# Reading a minibinder interface, side chain by side chain

A phenylalanine, set among leucines and a valine, marks this site on the polymerase beta nucleotidyltransferase domain-containing protein from Streptomyces. Charged residues and polar loops surround the nonpolar patch, and an 81-residue minibinder faces it with its second and third helices.

Target sequence: MPYVEQILDQVLTCCSVNLTEVQLHVFGSAIKPDNRQPKDVDILLVYREGNLSLAHDICDRIRSLVTYPPIDILALSLEEERETNFIEGVNAKRFWPSEDAAN

Starting binder: QSRLAKYKGKLSKKEKKYVKKIVKHYRKSKKSLLEAKVVLVKFRDEYGGDDDMYLAADADLGDIQPVIEELAMDIYNLEKL

Backbone model:
Amino acid sequence: MPYVEQILDQVLTCCSVNLTEVQLHVFGSAIKPDNRQPKDVDILLVYREGNLSLAHDICDRIRSLVTYPPIDILALSLEEERETNFIEGVNAKRFWPSEDAAN
Amino acid sequence: QSRLAKYKGKLSKKEKKYVKKIVKHYRKSKKSLLEAKVVLVKFRDEYGGDDDMYLAADADLGDIQPVIEELAMDIYNLEKL
């Protein structure tokens, strides 16, 4: 998955100042084993209650700076994620924080 | 975006109670759309292999996304009233 990893690295660069405020997951066709160049990249951003404005600013920055492939990004609060189980439902994979940094 | 947001600081207690009811329904709607998105992603990924069904499901997912985003912003703005 070097192509997808490069895209995720670009996304992390866009968030670098605010990385402690969000969690980022990838899902959809980008995580399928046989899809080396997905047509788009689906990203879930999870934020703490009260940080919606910051979360939307991060999403807008990512969309403007990572223009290809198209980024389909959804922002959910922690409460909304708990209520919907979106991560489990779509088998999303967390790429930020990393497992070693997530403590 | 909700046009009620311009009345911040200008609503009575009764009017705020109505706004809270609106927000409650918007949250239910957002939750239902998120649940639909989960099911539609599963459907696309399990049954949409290399045919038109995958593309149709993907297009429907794209239609749902801006509705979810608009609801999120409306809830945020209305909760501040």

All structures and binding outcomes here are computed, and none has been checked by experiment. Each variant is made from the incumbent, the best design so far, and compared with it.

## L34→H + V38→F

Is this variant predicted to bind more tightly than the starting design? No, predicted binding is weaker. On binder helix 2, L34 rests against target L74, L76 and T84, and V38 against F86, G89 and V90. The variant cannot be placed reliably. A polar histidine or a bulky phenylalanine may suit this patch poorly, but their effects are not separated.

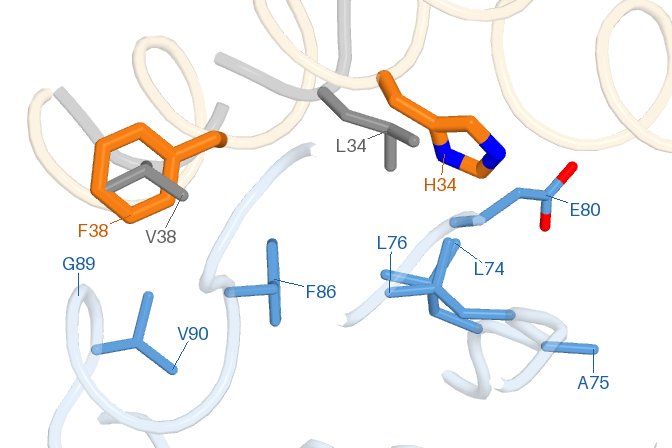
L34→H + V38→F near target L74, L76, F86 and V90, with old side chains gray, new ones orange and target residues blue. Each close-up shows one of several predicted models, with close polar atoms joined by dashes; the text follows the consensus of the predictions, so the two can differ.

## R44→V

Is R44→V expected to be a poorer binder than the incumbent? No, it is modelled as equivalent. On helix 2, R44 only grazes target G28, S29 and D42, and valine only grazes K32, so little seems to be gained or lost.

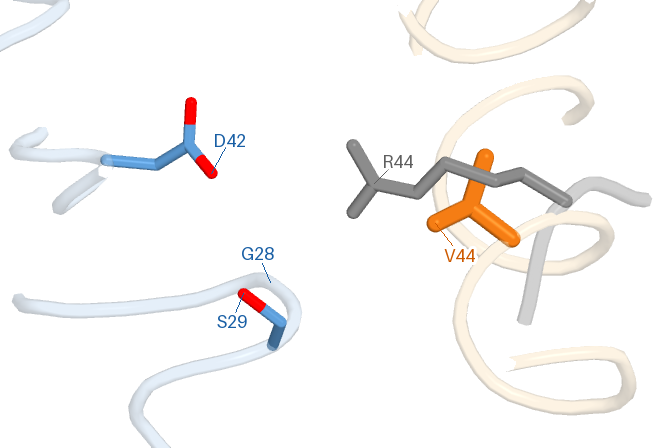
R44→V beside target G28, S29 and D42.

## A72→L

Which way does A72→L shift predicted affinity? Downward. A72, on helix 3, just reaches target L52. Leucine may be too large for that space, although the variant has no dependable bound model to show it.

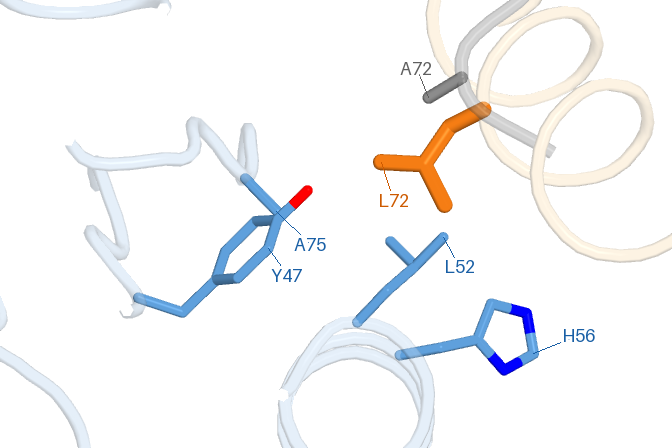
A72→L near target Y47, L52, H56 and A75.

## K30→T + V38→A

Does this pair tighten modelled binding? No, it is far weaker, and the binder's placement is uncertain. On helix 2, threonine removes the charge behind K30's salt bridge to target E80, while alanine offers less surface to target F86, G89 and V90. Either loss could matter.

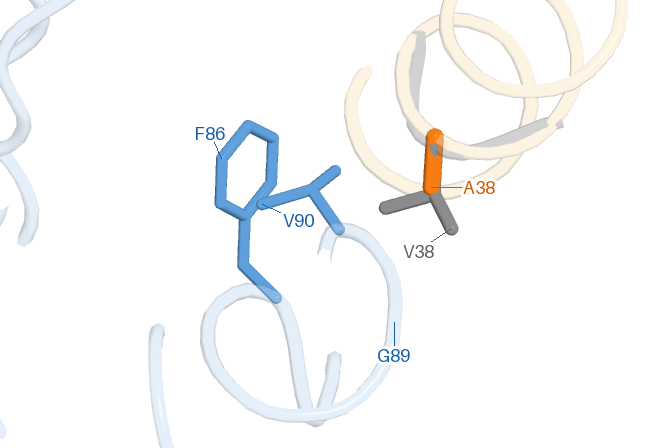
V38→A against target F86, G89 and V90.

## V38→Y + M73→Q

Do these replacements make a poorer binder? Yes, the prediction is poorer, with no trustworthy bound arrangement. Tyrosine puts a rigid ring where valine fits against target F86, G89 and V90. Glutamine adds polarity on helix 3, where M73 brushes target H56. Crowding at position 38 is plausible but unproven.

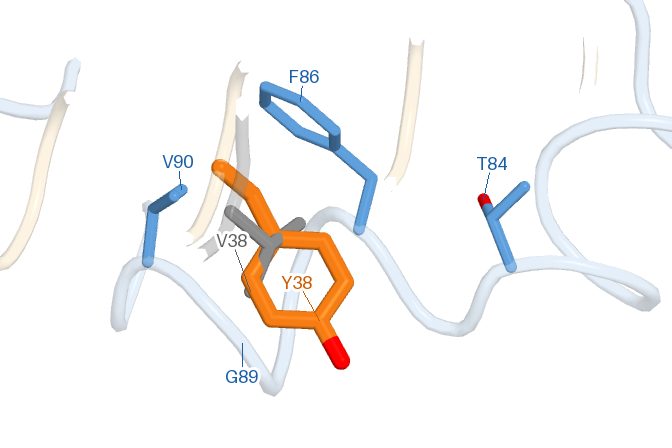
V38→Y near target T84, F86, G89 and V90.

## Y76→L

Where does Y76→L move predicted affinity? Neither up nor down. Both side chains lean from helix 3 onto target L52, which suggests that this contact does not need a ring.

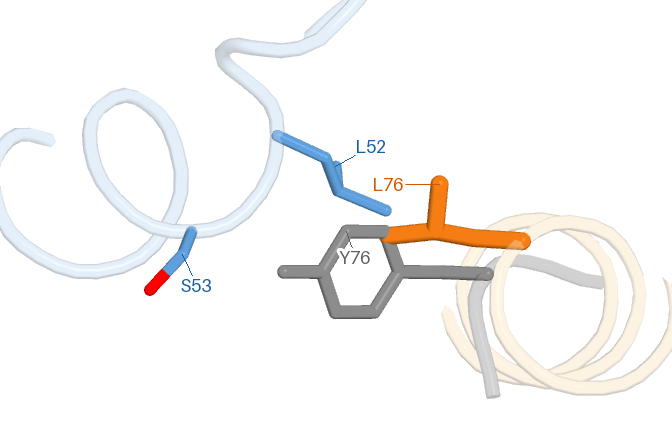
Y76→L beside target L52 and S53.

## Y76→F

Is Y76→F expected to bind more tightly than the incumbent? No, computed binding is essentially unchanged. Phenylalanine keeps the contact with target L52, so the tyrosine hydroxyl appears dispensable.

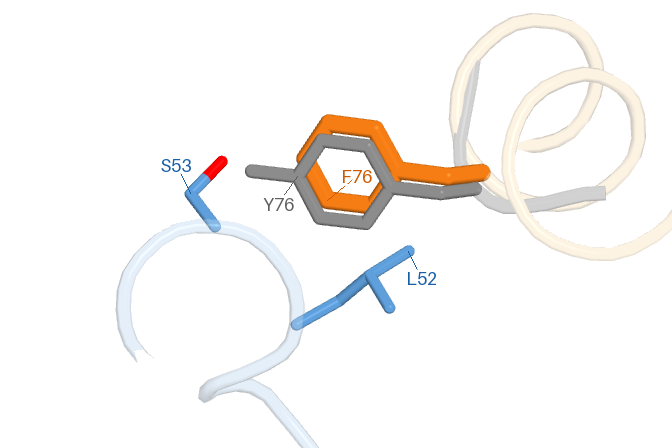
Y76→F beside target L52 and S53.

## R27→F + V41→A

Is this variant a poorer binder in the model? Yes, and it finds no well-defined position on the target. On helix 2, R27 makes only glancing contact with target E80, whereas V41 sits against F27 and V90. Trimming that nonpolar contact is a reasonable suspect, but the new ring near acidic target residues may also contribute.

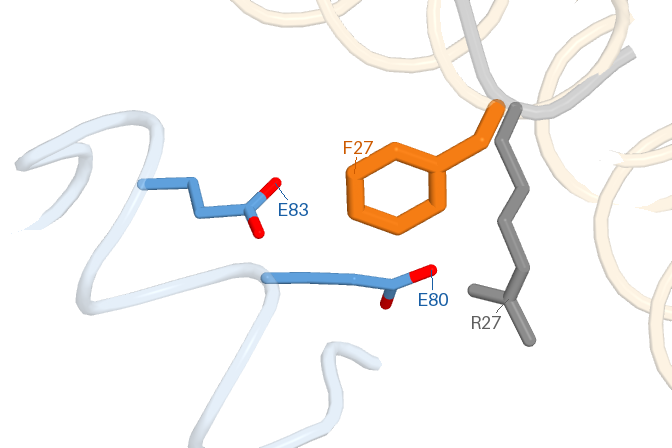
R27→F near target E80 and E83.

## K37→F + K42→Q

In which direction does this pair shift predicted affinity? Upward, by a large margin, and the variant becomes the incumbent. On helix 2, F37 meets target L74 and F86 as lysine did, but an uncharged ring probably suits these nonpolar neighbours better. Q42 keeps the contact with target G89 and adds a hydrogen bond to its backbone. Elsewhere, binder A72 settles against target L52, and binder L34 leaves target L74. Neither replacement can be credited alone.

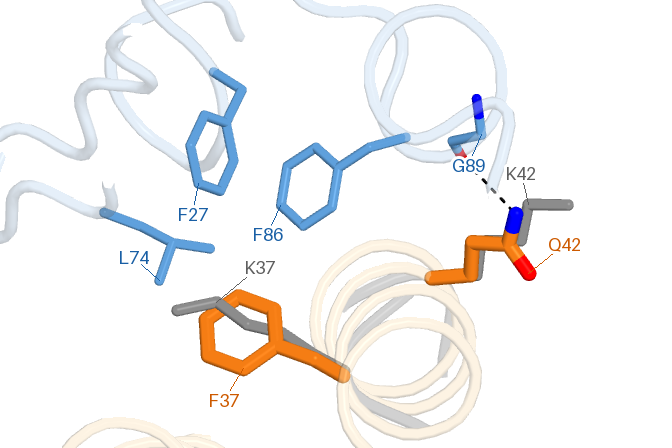
K37→F + K42→Q with target F27, L74, F86 and G89.

## K30→L + N77→I

Does this variant bind more tightly than the new incumbent? No, predicted binding is about the same. L30 still lies against target E80 without the salt bridge, suggesting that the charge is not essential. Position 77, on helix 3, has no lasting target contact with either side chain, and binder A72 loses its contact with target L52.

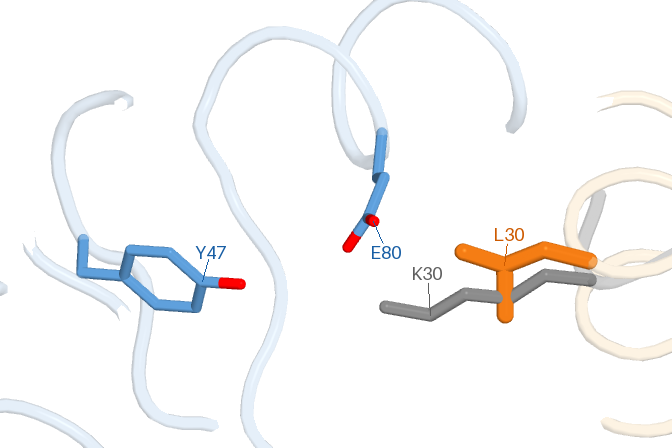
K30→L near target Y47 and E80.

## D45→K

Is D45→K predicted to be a poorer binder? Yes. D45, on helix 2, lies against target K32, whereas lysine only skims N91. Repulsion between the two lysines is a likely cause, and a new contact between binder I68 and target L74 does not make up the loss.

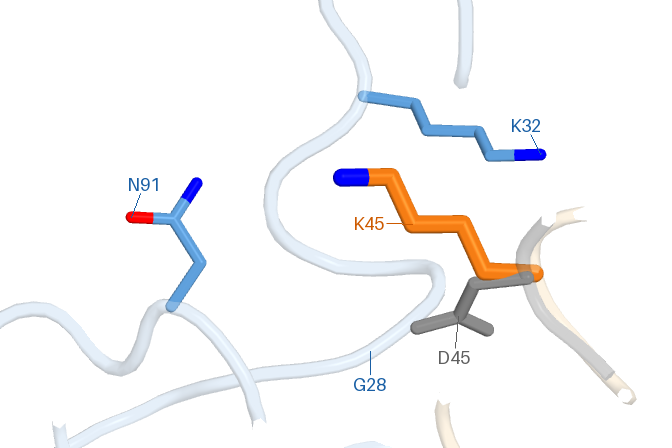
D45→K with target G28, K32 and N91.

## K31→E + Y76→L

Which way does computed affinity move with this pair? It drops. K31, on helix 2, rests on target E83, and glutamate puts a second negative charge there. L76 retains the contact with target L52. Because Y76→L alone is neutral in the starting design, repulsion at position 31 is the likelier explanation.

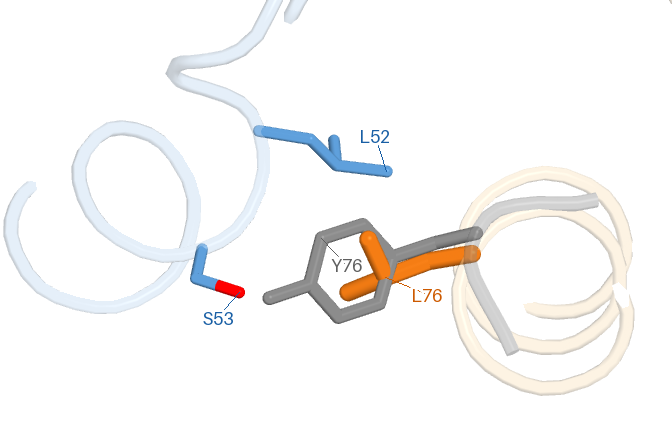
Y76→L next to target L52 and S53.

## Q42→N

Does Q42→N strengthen predicted binding? No, it is essentially unchanged. The shorter amide gives up packing against target G89 but keeps the hydrogen bond to its backbone, so either amide seems adequate. Binder Y54 also gains contact with target K39. The incumbent keeps Q42.

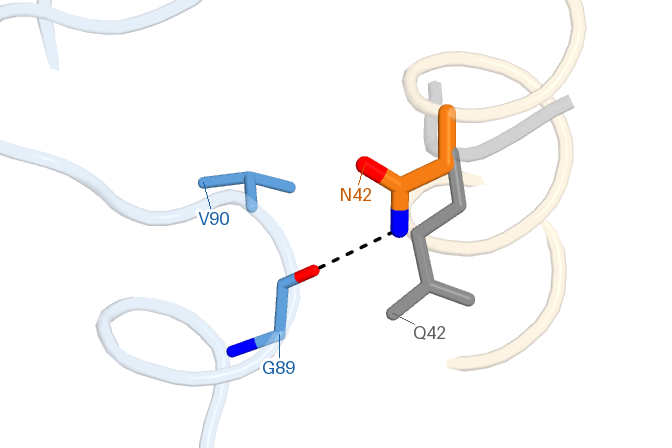
Q42→N beside target G89 and V90.

## D58→K

Is D58→K a poorer binder than the incumbent? No, it is predicted to be better, and it is carried forward. On helix 3, D58 sits close to the similarly charged target D40. Lysine touches D40 and forms a salt bridge, apparently turning repulsion into attraction. Target K39 also gains a hydrogen bond from the binder's G48 backbone and contact with binder Y54, while binder L34 leaves target L76.

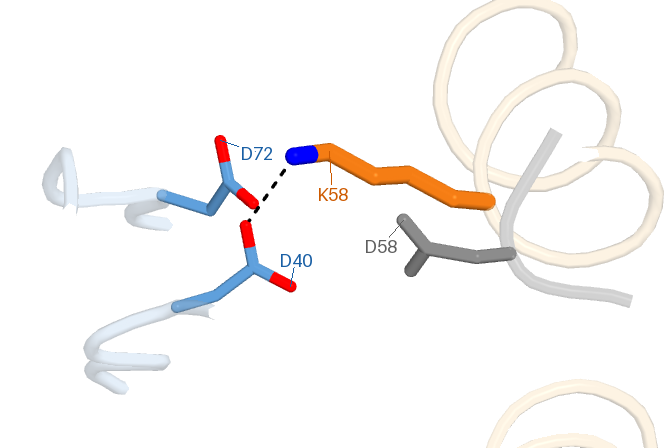
D58→K near target D40 and D72.

## R44→Y + E69→Y

How do two tyrosines shift expected affinity? Sharply downward. In the incumbent, R44 forms a salt bridge with target D42, and E69, on helix 3, forms one with target R63. Both bridges disappear: Y44 merely brushes target S29 and K32, and Y69 lies against H56. Backbone hydrogen bonds from the binder to target K32 and K39 go too. Extra nonpolar contacts by binder L34 and F37 do not compensate. The lost charge pairs probably matter, though their shares are unknown.

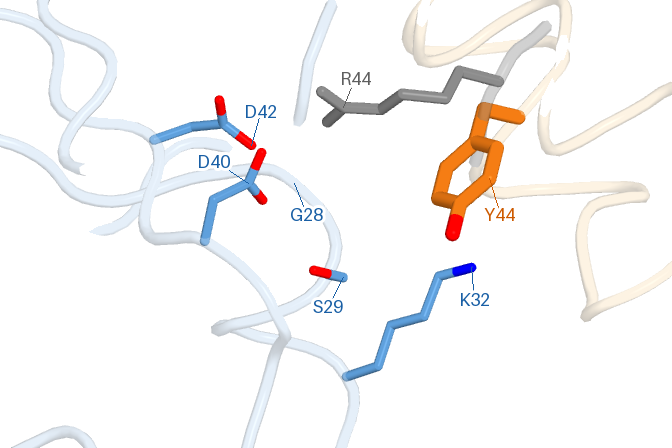
R44→Y with target S29, K32, D40 and D42.

## G49→E

Is G49→E modelled as binding more tightly? Yes, and it becomes the incumbent. The glycine, in the loop between binder helices 2 and 3, has no stable target contact. Glutamate hydrogen-bonds to target S29, N35 and the K39 backbone, and nestles against S29, P38 and K39. These gains seem to outweigh its closeness to the negative target D40.

Other contacts rearrange as well. Binder D50 takes over from D51 in a salt bridge to target K39, which loses its contacts with binder G48 and Y54. The binder's Y47 backbone bonds to target K32, and its L34 regains target L76.

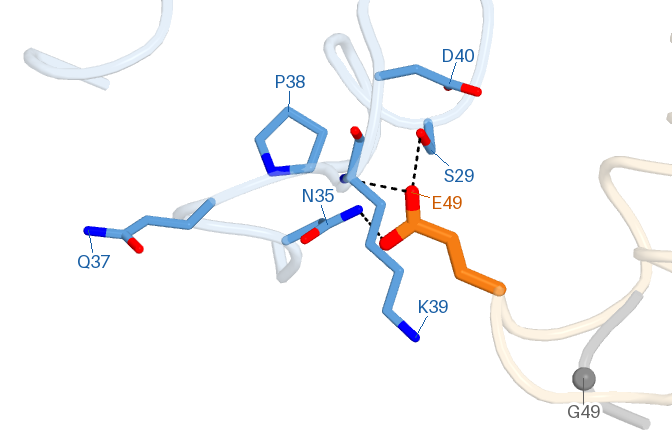
G49→E among target S29, N35, P38, K39 and D40.

## V38→M

Does V38→M make a poorer binder? No, the prediction is equivalent. Methionine keeps target F86 and G89 but loses V90, while binder L34 trades target T84 for L74. A flexible nonpolar chain seems able to adapt here without adding anything, and valine stays.

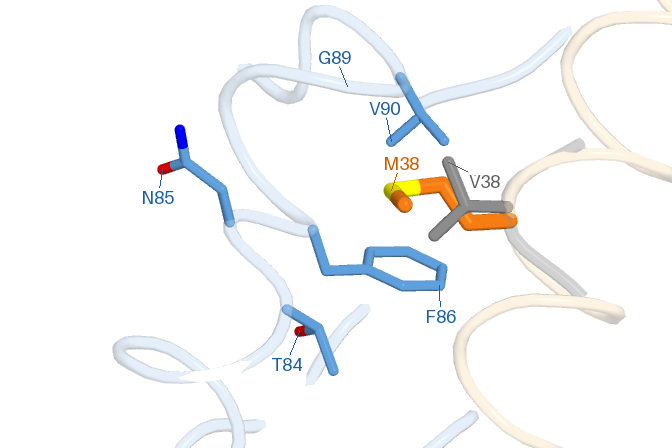
V38→M against target T84, F86, G89 and V90.

## D50→E

In which direction does D50→E shift predicted affinity? In neither. Both acids form a salt bridge from the binder loop to target K39, so the extra length appears unimportant.

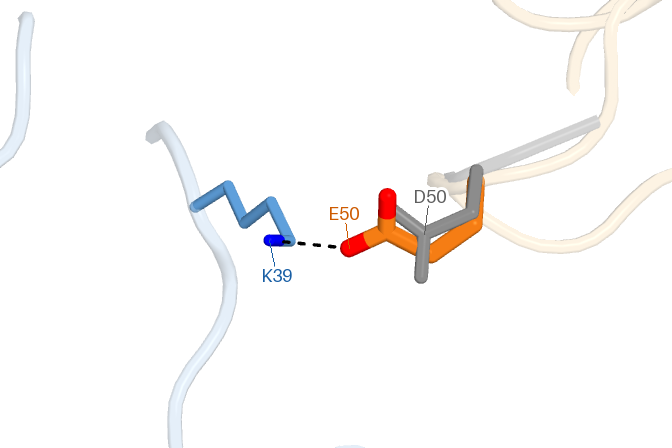
D50→E beside target K39.

## What the target wants from a binder

The best design overall carries K37→F + K42→Q + G49→E + D58→K. It is predicted to bind far better than the start, with a confidently modelled interface.

Final binder: QSRLAKYKGKLSKKEKKYVKKIVKHYRKSKKSLLEAFVVLVQFRDEYGEDDDMYLAAKADLGDIQPVIEELAMDIYNLEKL

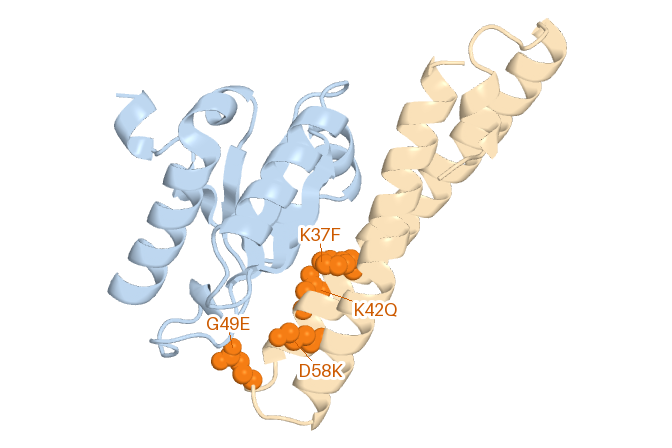
The final complex, with the target pale blue, the binder pale orange and side chains that differ from the start as orange spheres.

The predictions favor a nonpolar face on binder helix 2, where L34, F37, V38 and V41 cover target F27, L74, L76, F86 and V90. Beside it, an amide at position 42 reaches the target's G89 backbone. On helix 3, Q65 bonds to the target's I73 backbone, while A72, M73 and Y76 gather around target L52.

Around this core, they favor complementary charges: binder K31, R44, D45, D50, K58 and E69 face target E83, D42, K32, K39, D40 and R63, respectively. Glutamate at binder position 49 adds hydrogen bonds to the target's loop residues. There is latitude for methionine at binder position 38, either acid at 50, and leucine or phenylalanine at 76.

The predictions disfavor lysine at binder position 45, aspartate at 58, leucine at 72 and probably glutamate at 31. On the less direct evidence of paired replacements, they also argue against histidine at 34, rings at 38, alanine at 38 or 41, and giving up the salt bridges at 44 and 69 together.